# Editing an antibody Fv against an eL8/eL30/eS12/Gadd45 domain protein

Target, a ribosomal protein eL8/eL30/eS12/Gadd45 domain-containing protein from Bacillota: MSLDDIRQAKKKTVGTNQTLKALRQPSGRVVCVYVAKDAEPRVTEPVVQLASKLGVPIEWVDTMRQLGKACGIEVGAASACILAE

Starting antibody Fv: VH: DVQLQESGPSLVKPSQTLSLTCSVTGDSVSNYAWSWIRKFPGNRLEYMGYVRFDGGAVYNPSLKSRISITRDTSKNQYYLDLNSVTTEDTATYYCANSGFDYWGQGTLVTVSA VL: DIVLTQSPATLSVTPGNSVSLSCRASQSVIRLLHWYQQKSHESPRLLIKFAKSRHSGIPSRFSGSGSGTDFTLSINSVETEDFGMYFCQQGFKLPRTFGGGTKLEIK

Predicted starting complex, target first:
């Protein structure tokens, strides 16, 4: 998965709280998680740990600014995800 | 608390298929991804692959098409099939959740003529 | 594959002394480096996750440090139950890989 994939995704979450909520859904609709390398580790480690437990792929993005821009927002994002259909 | 337990044969002949079962208690196999790891003589650990909550599997490329990891949600079990084994597949096989904070006790499988 | 090189292969220590175990990655794994203990005839036990975070129930004498390619597991005041094998594992790229291990033994 790439930044172009989340840019073009019709169903996605932006931000760590929404991404954690999506990962906790019993249906397991999350296709891929994106995590910014420069984000506060305490904020992103729960996302990485849960994605790992679920077997959801993690794409690492250099900066929060790049991830936020790819998601179509004017601020940085620590994490985001693509949802199936 | 989650508990995992491996079961299956301890001796398999070369060219046969090694088949193992992991029984999971304390949680549903539908809730997480579940992994197989093996430890060779000499303490080398190898991650083999996992099966996802939806039944899809991801494998270590070194095992290519020899490996299959599947699950049965009604029995709360998941399985390892490793085809065309050789003596180099002799190892202790572990099941574990994909976060690796819960492990089975391990089962030694010897591949020998 | 990302290769993890652990050193030393064997470390002899008198209980009460402190030790450091090294893990070096062939390429950056950022902070996705985890440490496990395995005693004889037991399953691996997760000690440290994300380079520095102790797993639930792990004594405070265990600590981790490092990022990128160079990582250290430190055991302050080694106790007799600490003897055994220690493995590092990276979760940054597939396939996940383990280091070759360090055997901690009584001097």
């Amino acid at each position: 998965m790439s930044l172009d994939d989340i840019r073009q995704a019709k169903k996605k979450t932006v931000g760590t709280n929404q991404t954690l909520k999506a990962l906790r859904q019993p249906s397991g609709r999350v296709v891929c998680v994106y995590v910014a390398k420069d984000a506060e580790p305490r904020v992103t480690e729960p996302v990485v740990q849960l994605a790992s437990k679920l077997g959801v792929p993690i794409e690492w993005v250099d900066t929060m600014r790049q991830l936020g821009k790819a998601c179509g927002i004017e601020v940085g994002a620590a994490s985001a995800c693509i949802l199936a259909e | 608390d989650v508990q995992l337990q491996e079961s299956g044969p301890s001796l398999v002949k070369p060219s046969q298929t090694l088949s193992l079962t992991c029984s999971v208690t304390g949680d549903s196999v539908s809730n997480y991804a579940w992994s197989w790891i093996r430890k060779f003589p000499g303490n080398r650990l190898e991650y083999m692959g996992y099966v996802r909550f939806d039944g899809g599997a991801v494998y270590n490329p070194s095992l290519k098409s020899r490996i299959s990891i599947t699950r049965d949600t009604s029995k709360n079990q998941y399985y390892l099939d490793l085809n065309s084994v050789t003596t180099e597949d002799t190892a202790t096989y572990y099941c574990a959740n994909s976060g690796f904070d819960y492990w089975g006790q391990g089962t030694l499988v010897t591949v020998s003529a | 594959d990302i290769v993890l090189t652990q050193s030393p292969a064997t470390l002899s220590v008198t209980p009460g002394n402190s030790v450091s175990l090294s893990c070096r990655a062939s390429q950056s794994v950022i902070r996705l480096l985890h440490w496990y203990q395995q005693k004889s005839h037991e399953s691996p036990r997760l000690l440290i996750k994300f380079a520095k975070s102790r797993h639930s129930g792990i004594p405070s004498r265990f600590s981790g440090s490092g990022s990128g390619t160079d990582f250290t597991l430190s055991i302050n005041s080694v106790e007799t139950e600490d003897f055994g094998m220690y493995f590092c594992q990276q979760g940054f790229k597939l396939p996940r890989t383990f280091g070759g291990g360090t055997k901690l033994e009584i001097k």

Antibody residues are marked HC (heavy chain) or LC (light chain), and unmarked residues are the target's. Numbering runs sequentially along each chain. All structures and binding effects here are computed, and none is measured.

The site centers on a target helix bearing V48, Q49, S52, K53 and L54. The HC covers the end of this helix and the loop residues G55 and G28, while the LC spans V48, Q49, P41 and the strand residue W60. Each trial edits the parent, meaning the best design so far.

## Trial 1: HC Y32P, HC F53L, LC I30L, LC F50S

HC Y32 rests against K53, HC F53 against G28, LC I30 against W60, and LC F50 against E45, V48 and Q49. With all four replaced, predicted binding is far weaker.

The complex cannot be modelled reliably. Removing three aromatic rings at once may cost too much packing surface, though no single edit can be blamed.

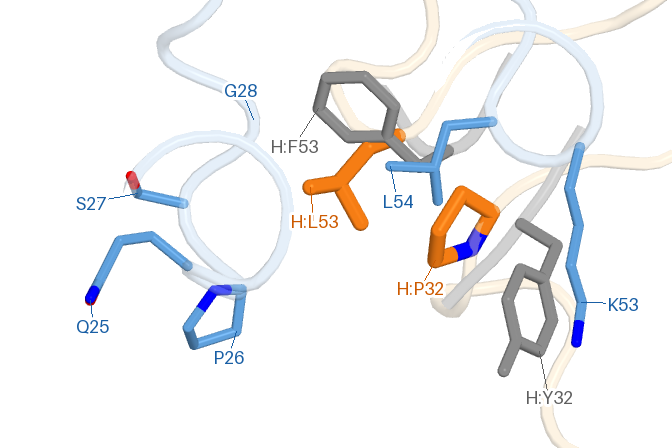
HC F53L and HC Y32P near G28, K53 and L54, with old side chains gray, new ones orange and target residues blue. Throughout, dashed lines are the polar contacts of just the one model drawn; the discussion ignores those that don't recur across predictions.

## Trial 2: HC R52L, LC L32D, LC F50Y, LC R96F

HC R52 grazes L54 and G55, and LC R96 grazes S52. LC L32 contacts V48 and W60, while LC F50 lies along the helix. The variant is predicted to bind much worse.

Its placement is uncertain. Losing two arginines and adding an aspartate shifts the charge considerably, which is one possible cause.

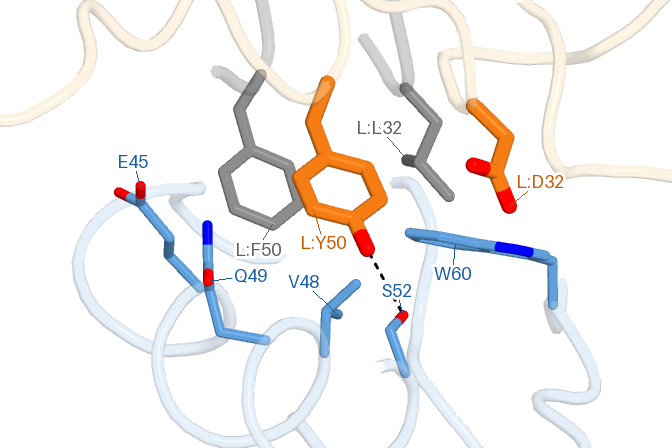
LC F50Y and LC L32D with E45, V48, Q49 and W60.

## Trial 3: HC A33S, HC F53N, HC N97Y, LC F50Y

HC A33 touches L54 and makes a backbone-to-backbone hydrogen bond with K53. HC F53 meets G28, LC F50 covers the helix, and HC N97 has no stable contact. Together, these edits leave predicted binding far weaker.

No dependable binding geometry emerges. LC F50Y recurs from trial 2, but it is never tested alone, so its role is unresolved.

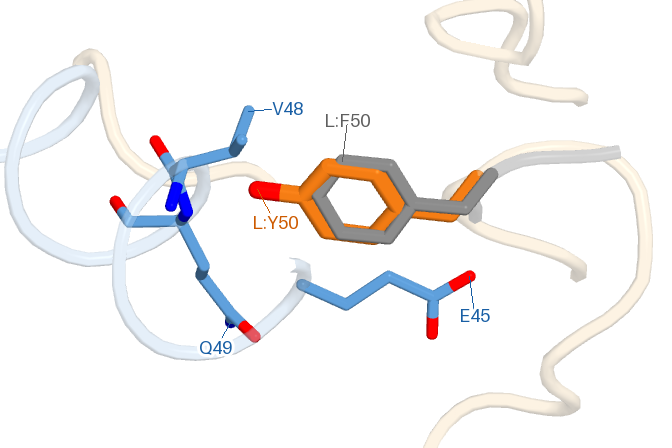
LC F50Y near E45, V48 and Q49, with the variant overlaid on the parent's pose.

## Trial 4: LC L32F, LC K49E

LC L32 sits against V48 and W60, and the framework residue LC K49 brushes Q49. This pair is predicted to bind far worse.

The model cannot settle on a complex. The larger ring might crowd W60, or the charge reversal might be unfavorable near the acidic E45.

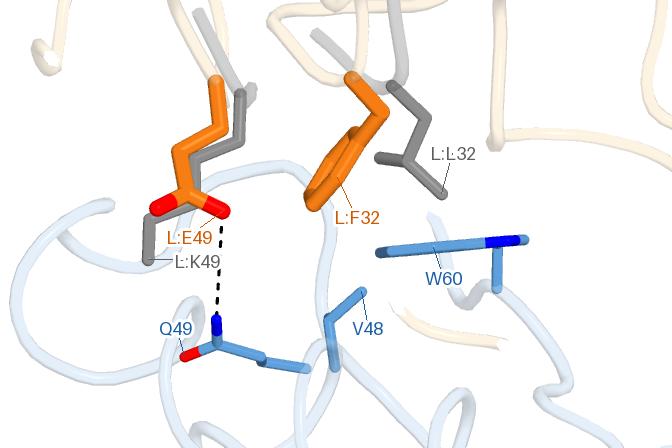
LC L32F and LC K49E beside V48, Q49 and W60.

## Trial 5: HC A33Y, LC S53Y

Two small residues become tyrosines: HC A33, which meets K53 and L54, and LC S53, which just reaches E45. Predicted binding is much weaker.

There is no trustworthy pose to inspect. Because the backbone of HC A33 lies within hydrogen-bonding distance of the target, a large ring may not fit there.

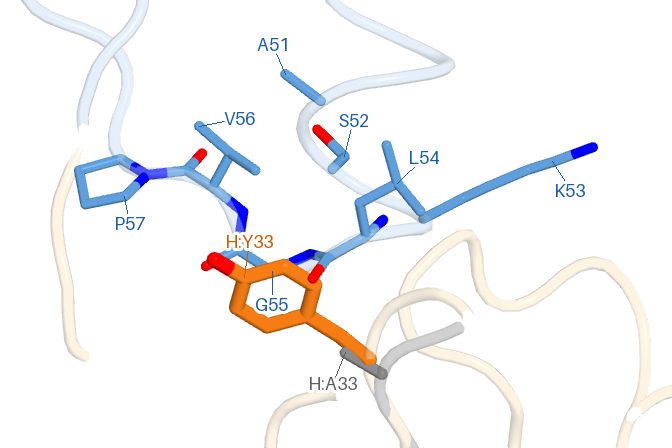
HC A33Y near K53, L54 and G55, with the variant superimposed on the parent's pose.

## Trial 6: HC S98W, LC R31K

HC S98 lightly touches S52 and K53, and LC R31 leans on P41. The edited Fv is predicted to bind far worse.

Its position on the target is unresolved. Tryptophan is the more drastic change and could collide with the helix, but the lysine may also contribute.

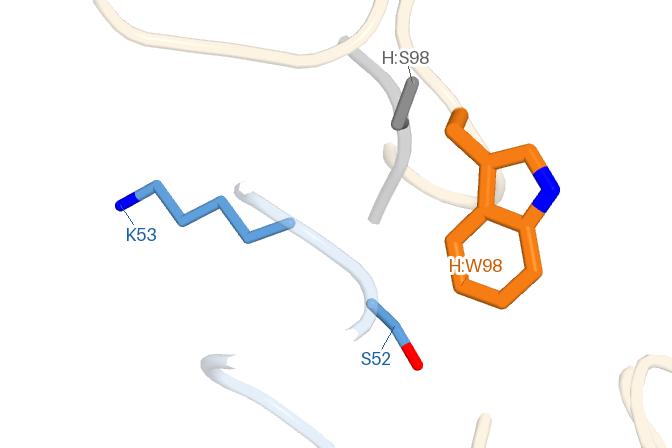
HC S98W next to S52 and K53.

## Trial 7: HC Y50D

The ring of HC Y50 lies against G55. With aspartate in its place, predicted binding is weaker.

HC D50 makes no lasting contact. HC S98 gains a hydrogen bond to the S52 backbone, but the salt bridge between HC D101 and K53 disappears. Glycine leaves its backbone exposed, and a ring probably covers that surface better than a short carboxylate. The starting design remains the parent.

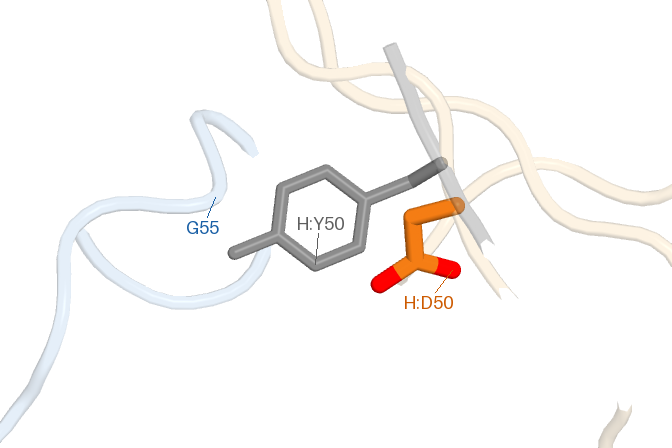
HC Y50D beside G55.

## Trial 8: HC Y32Q

HC Y32 in CDR-H1 packs against K53. The glutamine variant is predicted to bind better and becomes the parent.

HC Q32 still contacts K53, and HC F53 gains a backbone-to-backbone hydrogen bond with L54. A slimmer, flexible side chain may let the HC loops settle closer. The HC D101 salt bridge is lost here too, so it appears dispensable.

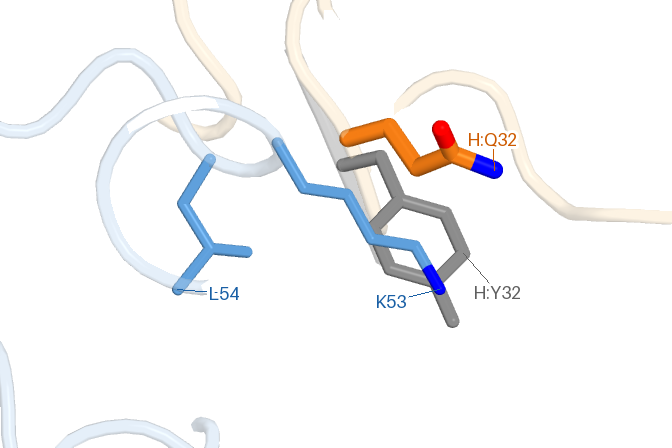
HC Y32Q with K53 and L54.

## Trial 9: HC S98L, LC K49G, LC S53W, LC F92W

HC S98 skims S52 and K53, LC K49 skims Q49, and LC S53 skims E45. LC F92 lies against W60. After these four edits, predicted binding is far weaker, and they are discarded.

The modelled complex is unreliable. Three side chains grow at the interface, so crowding is plausible, and glycine could also loosen the framework.

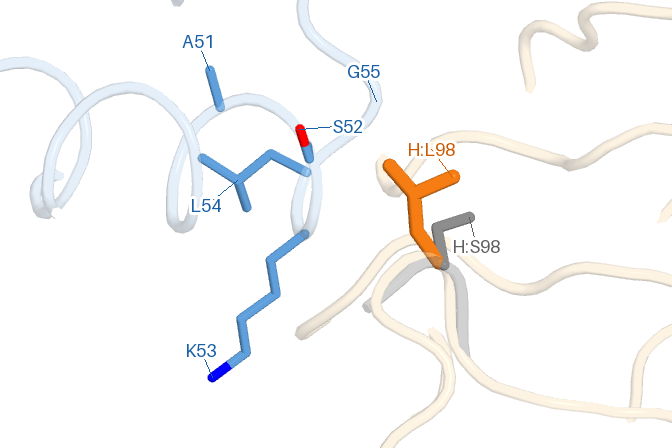
HC S98L near S52, K53 and G55, with the variant laid over the parent's pose.

## Trial 10: HC F53Y, HC G99T

In this parent, HC F53 contacts L54 and V56 and bonds to the L54 backbone. HC G99 has no persistent contact. The pair is predicted to bind better, and both edits are carried forward.

HC Y53 keeps the L54 interactions but leaves V56. HC T99 now packs against S52 and K53, and HC Y50 gains a hydrogen bond to the G55 backbone. Threonine may fill a gap beside the helix, although the two edits cannot be separated.

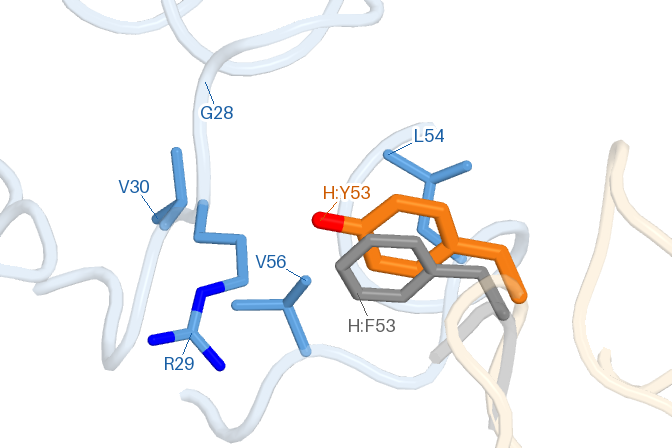
HC F53Y among G28, R29, V30, L54 and V56.

## Trial 11: LC L32E

LC L32 in CDR-L1 touches V48 and W60. With glutamate here, predicted binding is stronger, making this the new parent.

LC E32 retains W60 but gives up V48, and a salt bridge that LC R31 makes with E45 in the previous parent is lost. These contacts do not explain the gain. Aspartate fares poorly here in trial 2, but it is shorter and comes with other edits.

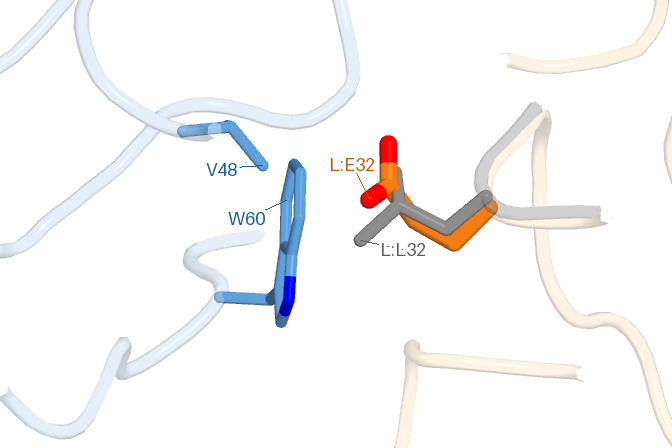
LC L32E near V48 and W60.

## Trial 12: HC R52N

HC R52 now hydrogen-bonds to the V30 backbone and rests on G55. Asparagine leaves predicted binding about the same, so the parent keeps arginine.

HC N52 holds the G55 contact without the V30 bond. That bond may be worth little once the cost of ordering a long side chain is paid.

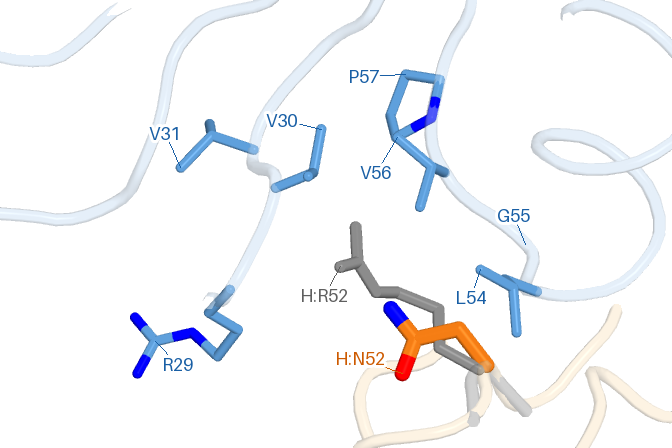
HC R52N near V30, V31 and G55.

## Trial 13: HC A33G, HC Y50H, HC G56I, HC F100L

HC A33 bonds to the K53 backbone and touches L54, while HC Y50 both covers G55 and bonds to its backbone. Neither HC G56 nor HC F100 has a steady contact. The combination is predicted to bind better, and all four edits enter the parent.

HC G33 keeps the backbone bond but loses the L54 packing, and HC H50 preserves both G55 interactions. HC I56 brushes R29, while HC L100 stays clear of the target. Elsewhere, HC R52 gains a bond to the V31 backbone, HC Y53 bonds to the V30 backbone and regains V56, and LC F50 leaves E45. Smaller side chains may let CDR-H2 approach more closely, but no edit earns individual credit.

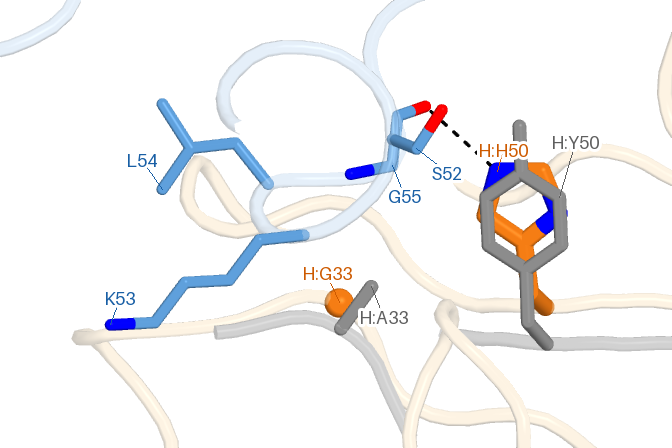
HC A33G and HC Y50H around S52, K53, L54 and G55.

## Trial 14: HC G33P

HC G33 engages K53 through its backbone. With proline, predicted binding is far weaker, and the edit is rejected.

No credible complex is obtained. Proline lacks an amide hydrogen and restricts the backbone, either of which could disrupt the K53 bond. The serine and tyrosine variants also fare poorly, albeit with other edits, consistent with a tight space.

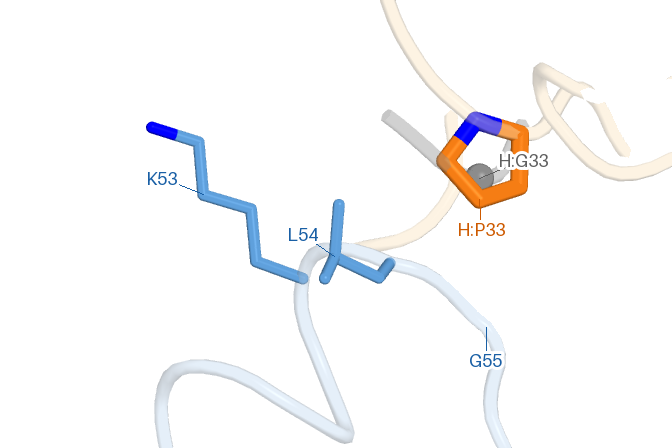
HC G33P beside K53, L54 and G55.

## Trial 15: HC T99P

HC T99 in CDR-H3 sits against S52 and K53. The proline variant is predicted to bind about as well as the parent, which retains threonine.

HC P99 touches the same residues. This position seems to supply compact packing, with little need for a hydroxyl or an amide hydrogen.

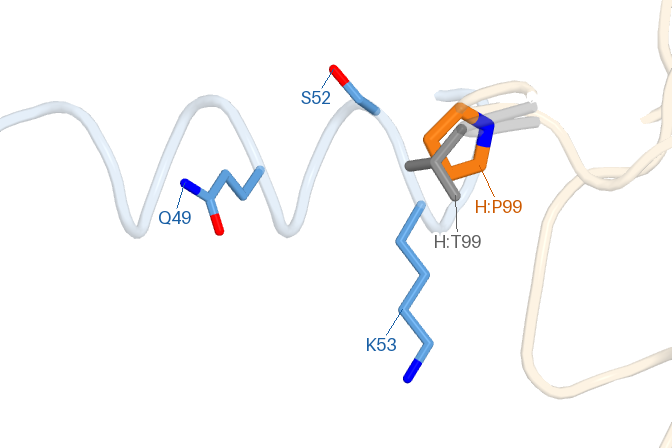
HC T99P with Q49, S52 and K53.

## Trial 16: HC I56G, HC S98A, LC E32Q, LC S53T

HC I56 grazes R29, and HC S98 grazes S52, K53 and G55. LC E32 contacts W60, while LC S53 no longer has a stable contact. Predicted binding is much weaker with these edits, so the parent stands.

HC G56 loses R29, but HC A98 and LC Q32 keep their partners and LC T53 remains out of contact. Such small differences do not account for so large a drop.

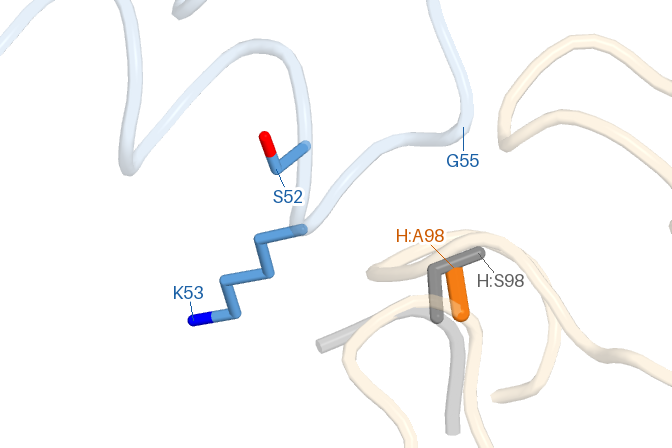
HC S98A near S52, K53 and G55.

## The final design

The best design overall comes from trial 13: VH: DVQLQESGPSLVKPSQTLSLTCSVTGDSVSNQGWSWIRKFPGNRLEYMGHVRYDGIAVYNPSLKSRISITRDTSKNQYYLDLNSVTTEDTATYYCANSTLDYWGQGTLVTVSA VL: DIVLTQSPATLSVTPGNSVSLSCRASQSVIRELHWYQQKSHESPRLLIKFAKSRHSGIPSRFSGSGSGTDFTLSINSVETEDFGMYFCQQGFKLPRTFGGGTKLEIK

It carries HC Y32Q, A33G, Y50H, F53Y, G56I, G99T and F100L, plus LC L32E. It is predicted to bind far better than the starting Fv, and its interface is modelled with confidence.

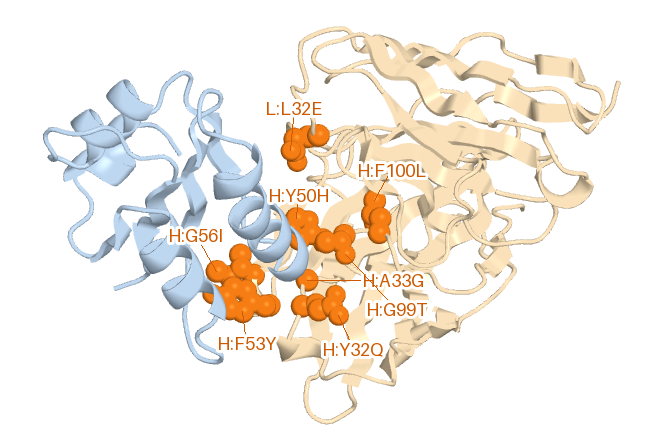
The final complex, with the target pale blue, the binder pale orange and side chains that differ from the start as orange spheres.

## What this target wants

The predictions favor an HC that hydrogen-bonds to exposed target backbone. HC G33 pairs with K53, HC H50 with G55, HC R52 with V30 and V31, and HC Y53 with G28, V30 and L54. HC D54 adds a salt bridge to R29.

The preferred side chains are glutamine at HC 32, glycine or alanine at HC 33, a hydrogen-bonding ring at HC 50 and an aromatic at HC 53. Compact threonine or proline suits HC 99, and HC 52 tolerates asparagine.

On the LC side, the favored design surrounds W60 with LC I30, LC E32 and LC F92, the last also reaching K37. LC F50 covers V48 and Q49, and LC R31 meets P41. Glutamate is preferred to leucine at LC 32, for reasons that remain unclear.

The clearest things to avoid are proline at HC 33 and aspartate at HC 50. Bulky residues at HC 33, HC 98 or LC 53, and replacements for LC F50, also accompany much weaker predicted binding, though only in combination with other edits.